Binder edits against a Streptomyces rubredoxin-like zinc ribbon domain

The binder covers an exposed strand edge, the sheet face beside it and an adjoining loop on its target, a rubredoxin-like zinc ribbon domain from the Streptomyces violaceusniger group. It is a 67-residue minibinder whose first strand pairs with that edge while its first helix lies across the sheet. Every structure and binding outcome described here is computed, not measured.

Target sequence: MSDALAEAEPFRTGLFRRSPFRLLGSRCDLCAHVTYPIRSFCPRCRRGRELTEIELSARGEIHTFTVVRQAPPGTEVPYVLAQVLLPEGCRVMATCVAEEGHAYAIGDVVELEPMAMLRATGPDAVGYRFRVIPRESS

Starting binder: GYDFELYDRNGNVYRIYPSKPPPDFEEAVQELFDLLNDKEFKDEKEAKEQAKQILSKYFPGAEITIQ

Predicted starting complex, target first:
């Protein structure tokens, strides 16, 4: 599974790199505003300004989330969609997974990982999701 | 249909029951996240009404219940 997934096509080009697995964003050279996905203009400055492509952190925290308990056939439920805040200051929406029985909370620490995305035709593609990192006091 | 619980940063939980499945569920959720966490409302009634307006765009012809 992971070997086949490592060689699968991305479900959309330009969103992430695979070694290491990181999302790709833009940082404005003038105001330092960070966006995901990569953009050709800075939404804060509202001009076609020079932007630097950057790798975004793989760890972030749940900014807000939803628990989907019923969905159309073909989708396993329940599942969680989270808006994840990354240290660079941008938010990324993605599926979020955790250990069975985990009670999701705003502020949960999450880490980016690859995910198989099923296709109607052709081989599965690779996408991404976030996984809750269990909080453990040591 | 859909049955989902949306959590905002103020600790509110919204339970949303559209009668029909949407073609653009993730876009609807994204707009709801932005509305409920980034906009100030006078009360919960206003927040729910604006959320219904957003949902009606994504679930045309659906009955929408928010609790």
């Amino acid at each position: 599974m992971s070997d086949a997934l490592a060689e699968a096509e991305p479900f959309r080009t330009g969103l992430f790199r695979r070694s290491p697995f990181r999302l790709l964003g833009s940082r404005c050279d003038l105001c330092a505003h960070v966006t995901y996905p990569i953009r050709s203009f800075c939404p804060r400055c509202r001009r076609g300004r020079e932007l630097t492509e950057i790798e975004l952190s793989a760890r972030g925290e749940i900014h807000t989330f939803t628990v989907v308990r019923q969905a159309p056939p073909g989708t396993e439920v329940p599942y969680v969609l989270a808006q994840v805040l990354l240290p660079e200051g941008c938010r990324v929406m993605a599926t979020c997974v955790a250990e069975e029985g985990h009670a999701y909370a705003i502020g949960d620490v999450v880490e980016l990982e690859p995910m198989a995305m099923l296709r109607a035709t052709g081989p599965d593609a690779v996408g991404y999701r976030f996984r809750v990192i269990p909080r453990e006091s040591s | 249909g859909y049955d989902f619980e949306l959590y905002d940063r103020n600790g509110n939980v919204y339970r949303i029951y559209p009668s029909k499945p949407p073609p653009d569920f993730e876009e609807a959720v994204q707009e709801l996240f932005d509305l409920l966490n980034d906009k100030e409302f006078k009360d919960e009634k206003e927040a729910k009404e604006q959320a219904k307006q957003i949902l009606s765009k994504y679930f045309p012809g659906a009955e929408i219940t928010i609790q």

Each trial edits the baseline, the best design so far, and is compared with it.

Trial 1. What does Y17R do in the binder's second strand?

Result: The edit is computed to be favorable and joins the baseline. Neither tyrosine nor arginine touches the target steadily, and binder Val29 loses contact with target Thr66, so the contacts do not explain the gain.

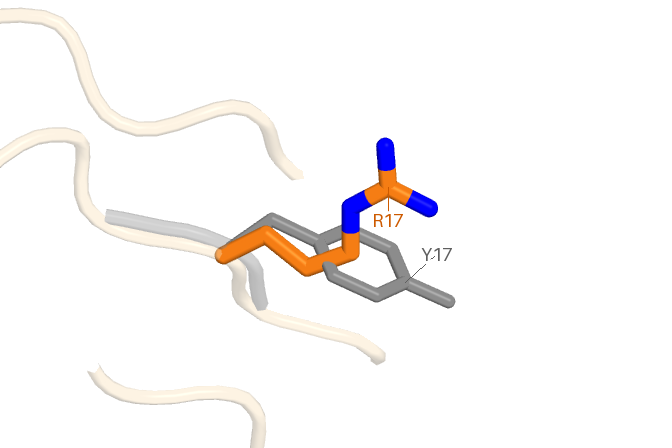
Y17R, with the old side chain gray and the new one orange; target residues, blue in close-ups, are too distant to appear here. In every panel, a dashed line is a polar contact in that particular model; the description keeps to bonds found in a majority of the models.

Trial 2. How does F4S, in the first strand, fare?

Result: Predicted stability is about unchanged, and the baseline stands. Serine trades packing against target Val68 for a hydrogen bond to the backbone of target Arg69. Binder Tyr2 loses its packing while new contacts form elsewhere, so gains and losses may cancel.

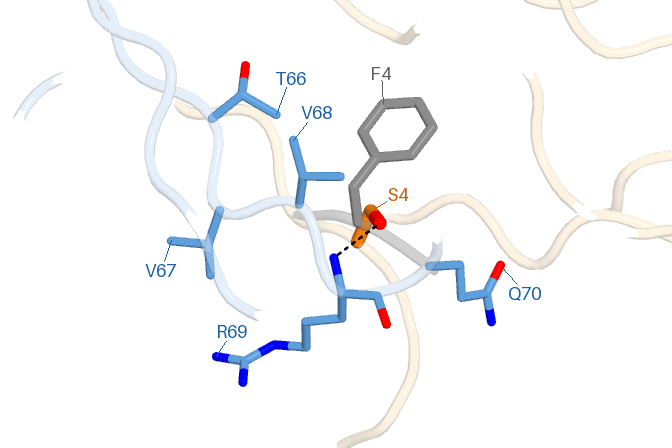
F4S beside target residues Thr66 through Gln70.

Trial 3. What follows from E5R, a charge reversal in the same strand?

Result: It is predicted to destabilize the complex. Binder Glu5 forms a salt bridge with target Arg69. Arginine keeps the backbone hydrogen bonds but puts two positive charges together, which probably accounts for the loss.

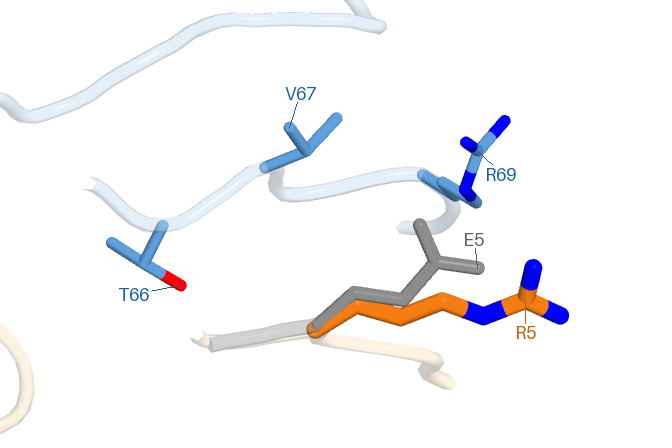
E5R with target Thr66, Val67 and Arg69.

Trial 4. What happens with Y2H+R9Q+F25Y, spanning two loops and the first helix?

Result: The set is computed to be strongly unfavorable. In the baseline, binder Tyr2 rests on target Val68, Ala71 and Pro72, binder Arg9 hydrogen-bonds to target His63, and binder Phe25 covers target Val68 and Leu81. The variant cannot be placed reliably, and no single edit can be blamed.

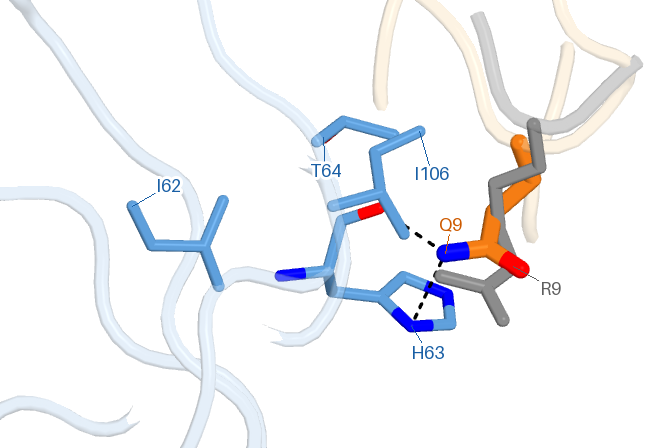
R9Q among target Ile62, His63, Thr64 and Ile106.

Trial 5. How does the first helix respond to F25H+F33W?

Result: The pair is predicted to destabilize the complex. Binder Phe33 ordinarily lies against target Thr64, Phe65, Thr66, Gln83 and Met93. Tryptophan may crowd that site, or histidine may be too polar for target Val68 and Leu81, but the variant's position is too uncertain to tell.

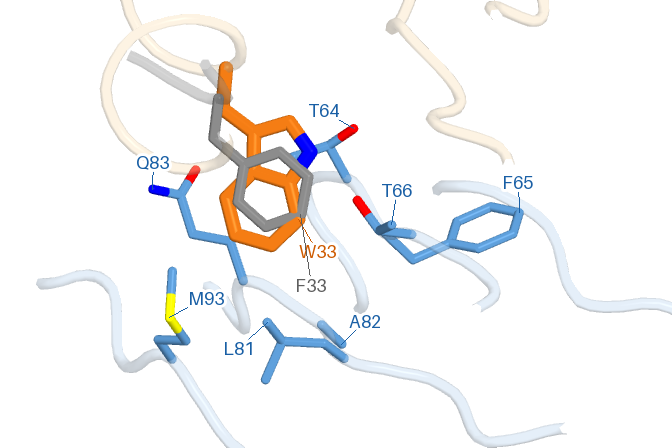
F33W with target residues including Thr64, Thr66, Gln83 and Met93.

Trial 6. What is the effect of D3Y+L6I in the first strand?

Result: Predicted to stabilize the complex, both edits are carried forward. Binder Tyr3 keeps the backbone hydrogen bonds to target Arg69 and Gln70, and packs against both where aspartate packed only against Gln70. Binder Ile6, like leucine, just grazes target Phe65 and Thr66. Both new residues generally suit strands, so either could contribute.

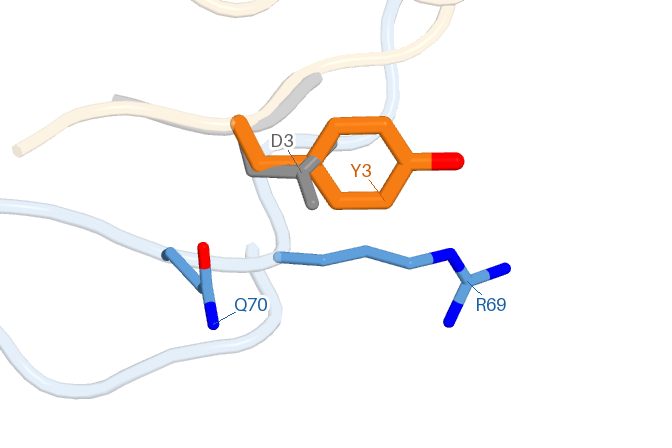
D3Y next to target Arg69 and Gln70.

Trial 7. What does E5P do midway along that strand?

Result: It is computed to be highly unfavorable, and no dependable binding arrangement emerges. Binder Glu5 makes backbone hydrogen bonds with target Thr66 and Val67. Proline lacks both the amide hydrogen and the charge, so it probably disrupts strand pairing as well as the salt bridge.

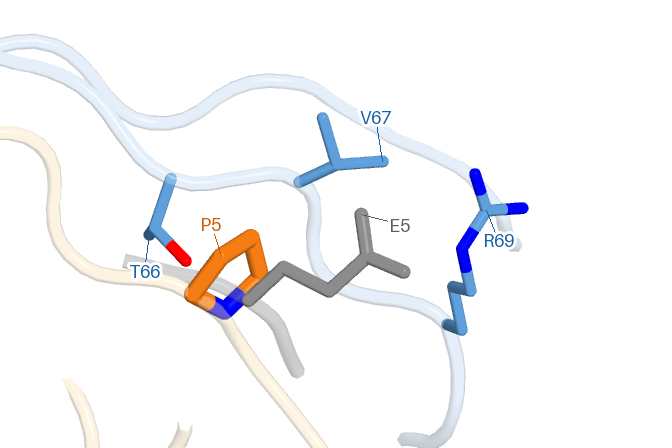
E5P near target Thr66, Val67 and Arg69.

Trial 8. How does Y2K+F4L, near the binder's amino terminus, compare?

Result: The pair is predicted to destabilize the complex greatly. Both original rings touch target Val68, and removing them may weaken a hydrophobic cluster. The variant has no trustworthy placement from which to read new contacts.

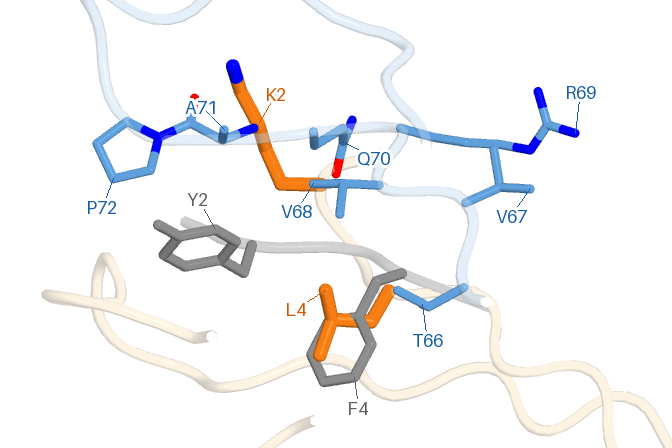
Y2K+F4L laid onto the earlier design's pose, beside target Thr66 through Pro72.

Trial 9. What happens when R17Y restores the starting residue in the second strand?

Result: The reversal is computed to be unfavorable, agreeing with trial 1. Binder Arg17 only brushes target Gln70, and tyrosine makes no lasting contact. A hydrogen bond from binder Asn37 to target Thr64 disappears, but the link to this edit is unclear.

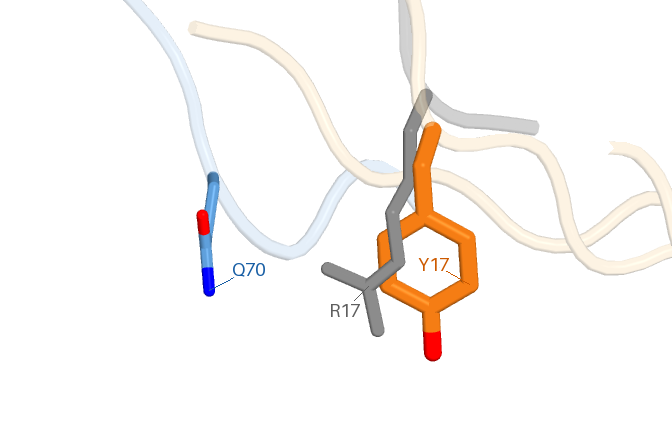
R17Y with target Gln70.

Trial 10. How does Y7H, in the first strand, turn out?

Result: Histidine is predicted to destabilize the complex. Like binder Tyr7, it pairs with and packs against target Phe65, but its backbone no longer bonds to target Thr64. The smaller, more polar ring may also cover Phe65 less well.

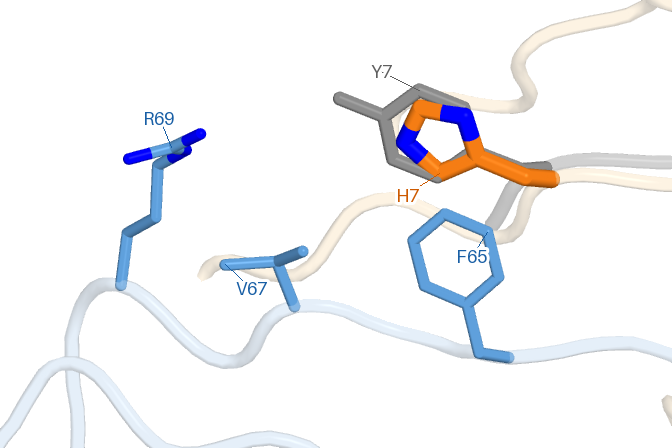
Y7H beside target Phe65, Val67 and Arg69.

Trial 11. What do the helix edits D34N+N37S+A51M bring?

Result: Together they are computed to be strongly favorable, and all enter the baseline. Binder Asn34 keeps aspartate's hydrogen bond to target Gln83, and binder Ser37 also bonds to Gln83, whereas asparagine bonded to target Thr64. Binder Phe33 gains target Leu81 and Ala82, suggesting a better seated first helix. Binder position 51, in the second helix, has no steady target contact before or after. The credit cannot be divided.

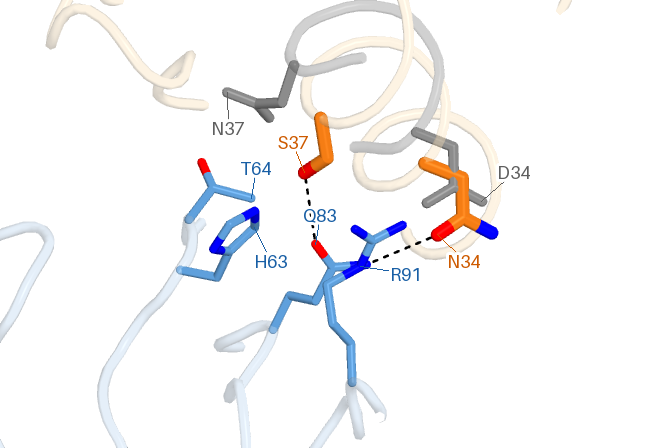
D34N+N37S with target His63, Thr64, Gln83 and Arg91.

Trial 12. What does Y7H do on this new baseline?

Result: Here it is predicted to destabilize the complex severely. The backbone bond to target Thr64 goes again, and binder Arg9 also loses its hydrogen bonds to target His63. That may explain the larger penalty, although binder Ser37 picks up a bond to His63.

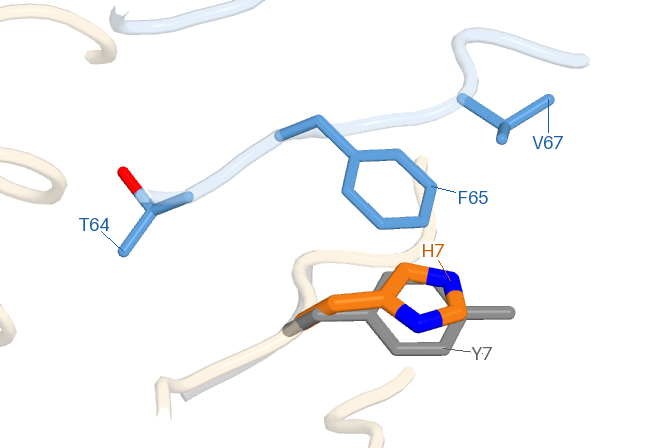
Y7H with target Thr64, Phe65 and Val67.

Trial 13. And what of Y7H+S37N, which also restores a first-helix asparagine?

Result: This too is computed to be highly unfavorable. Binder Asn37 bonds to target Thr64 as well as Gln83, yet binder His7 lacks the backbone bond to Thr64, and binder Arg9 loses the backbone of target His63. The added helix contacts apparently cannot offset the histidine.

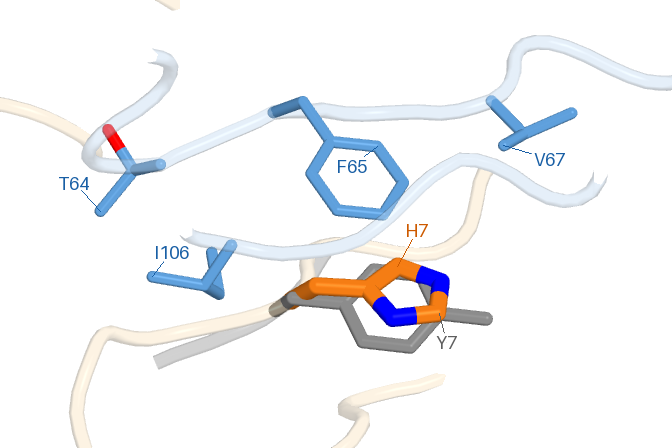
Y7H amid target Thr64, Phe65, Val67 and Ile106.

Trial 14. How does the loop edit Y2H behave alone?

Result: It is computed to be roughly neutral and is not kept. Histidine holds on to target Ala71 and Pro72 but lets go of Val68. This hints that the other edits mattered in trial 4, though the baseline has since changed.

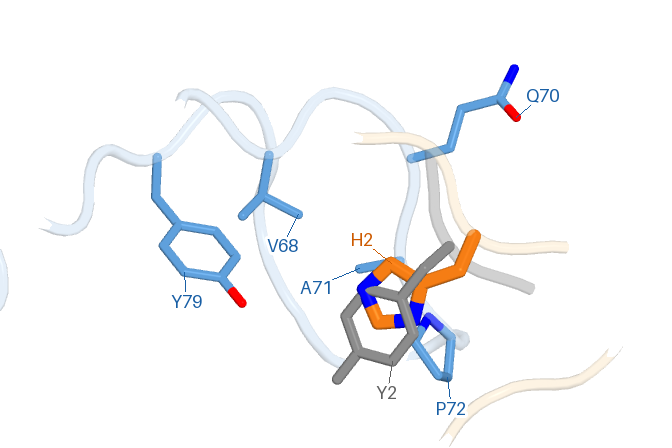
Y2H near target Val68, Ala71 and Pro72.

Trial 15. What comes of Y7N+V29W+F33Y, across the first strand and first helix?

Result: The combination is predicted to destabilize the complex sharply. Binder Trp29 adds contact with target Thr66, and binder Tyr33 hydrogen-bonds to target Thr66 and Leu81 but loses phenylalanine's packing on Leu81 and Ala82. Binder Asn7 and Glu5 lose backbone bonds to target Thr64 and Thr66, respectively. Losing binder Tyr7 is a plausible cause, though it is not isolated here.

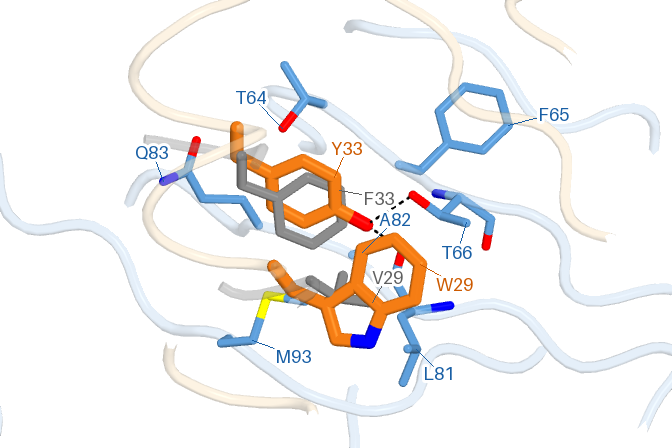
V29W+F33Y with target residues including Thr66, Leu81, Ala82 and Met93.

Trial 16. What does Y2F do in the amino-terminal loop?

Result: It is predicted to stabilize the complex and is adopted. Phenylalanine touches target Val68, Ala71 and Pro72 just as tyrosine does, and a ring without the hydroxyl may better suit this nonpolar patch. Binder Phe25 and Val29 also gain packing on target Leu81 and Thr66, respectively.

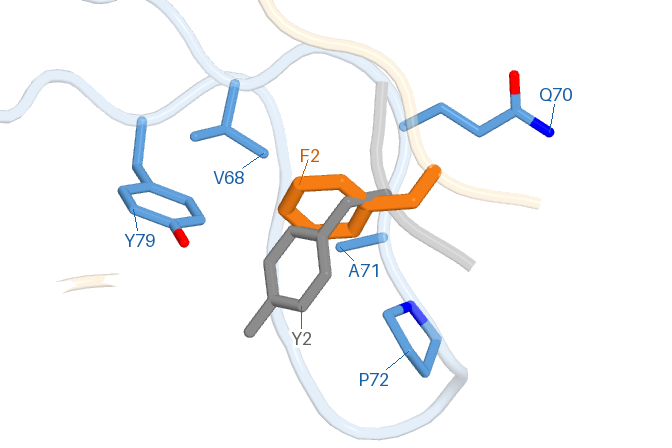
Y2F near target Val68, Ala71 and Pro72.

Trial 17. How does the first-strand edit F4L fare alone?

Result: It is computed to be strongly unfavorable, so it may have contributed in trial 8. Leucine still touches target Val68, while binder Arg9 loses a hydrogen bond to target His63. Since serine was tolerated on an earlier baseline, neither loss of the ring nor the local contacts readily explain the drop.

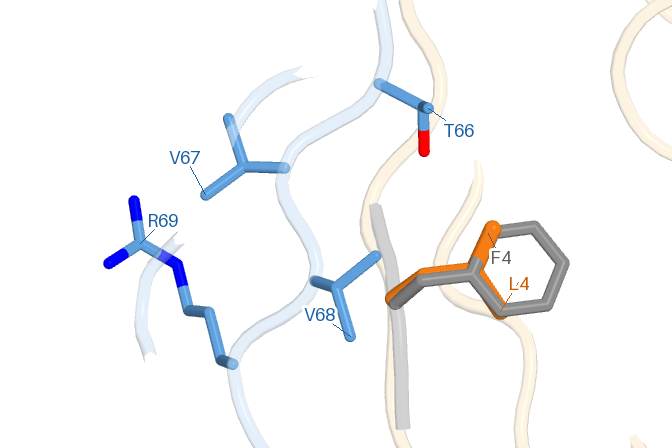
F4L beside target Thr66 through Arg69.

The best design comes from trial 16 and carries Y2F+D3Y+L6I+Y17R+D34N+N37S+A51M. Its complex is confidently modelled and predicted to be far more stable than the starting one.

Final binder: GFYFEIYDRNGNVYRIRPSKPPPDFEEAVQELFNLLSDKEFKDEKEAKEQMKQILSKYFPGAEITIQ

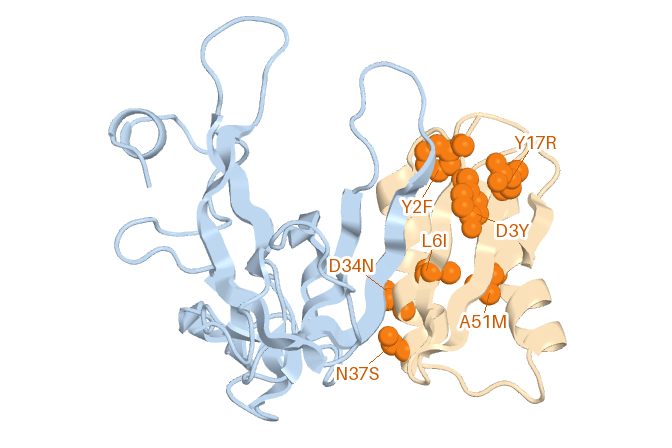
The final complex, with the target pale blue, the binder pale orange and side chains that differ from the start as orange spheres.

The predictions favor a binder strand whose positions 3, 5 and 7 pair with the target edge from Phe65 to Gln70. They prefer glutamate at 5, opposite target Arg69, and tyrosine at 7, against target Phe65. Binder Tyr3 and Ile6 are supported as a pair, and binder Arg9 bonds to target His63. A nonpolar ring at binder position 2 suits target Val68, Ala71 and Pro72, with phenylalanine retained at binder position 4.

On the binder's helix, the favored arrangement has hydrophobic Phe25, Val29 and Phe33 over the sheet around target Leu81 and Met93, neutral polar Asn34 and Ser37 at target Gln83, and Asp38 opposite target Arg91. Binder Arg17 is preferred for unclear reasons. In the binder, the predictions argue against proline or arginine at 5, histidine at 7 and leucine at 4 and, on evidence from combined edits only, against larger or more polar residues at 25, 29 and 33.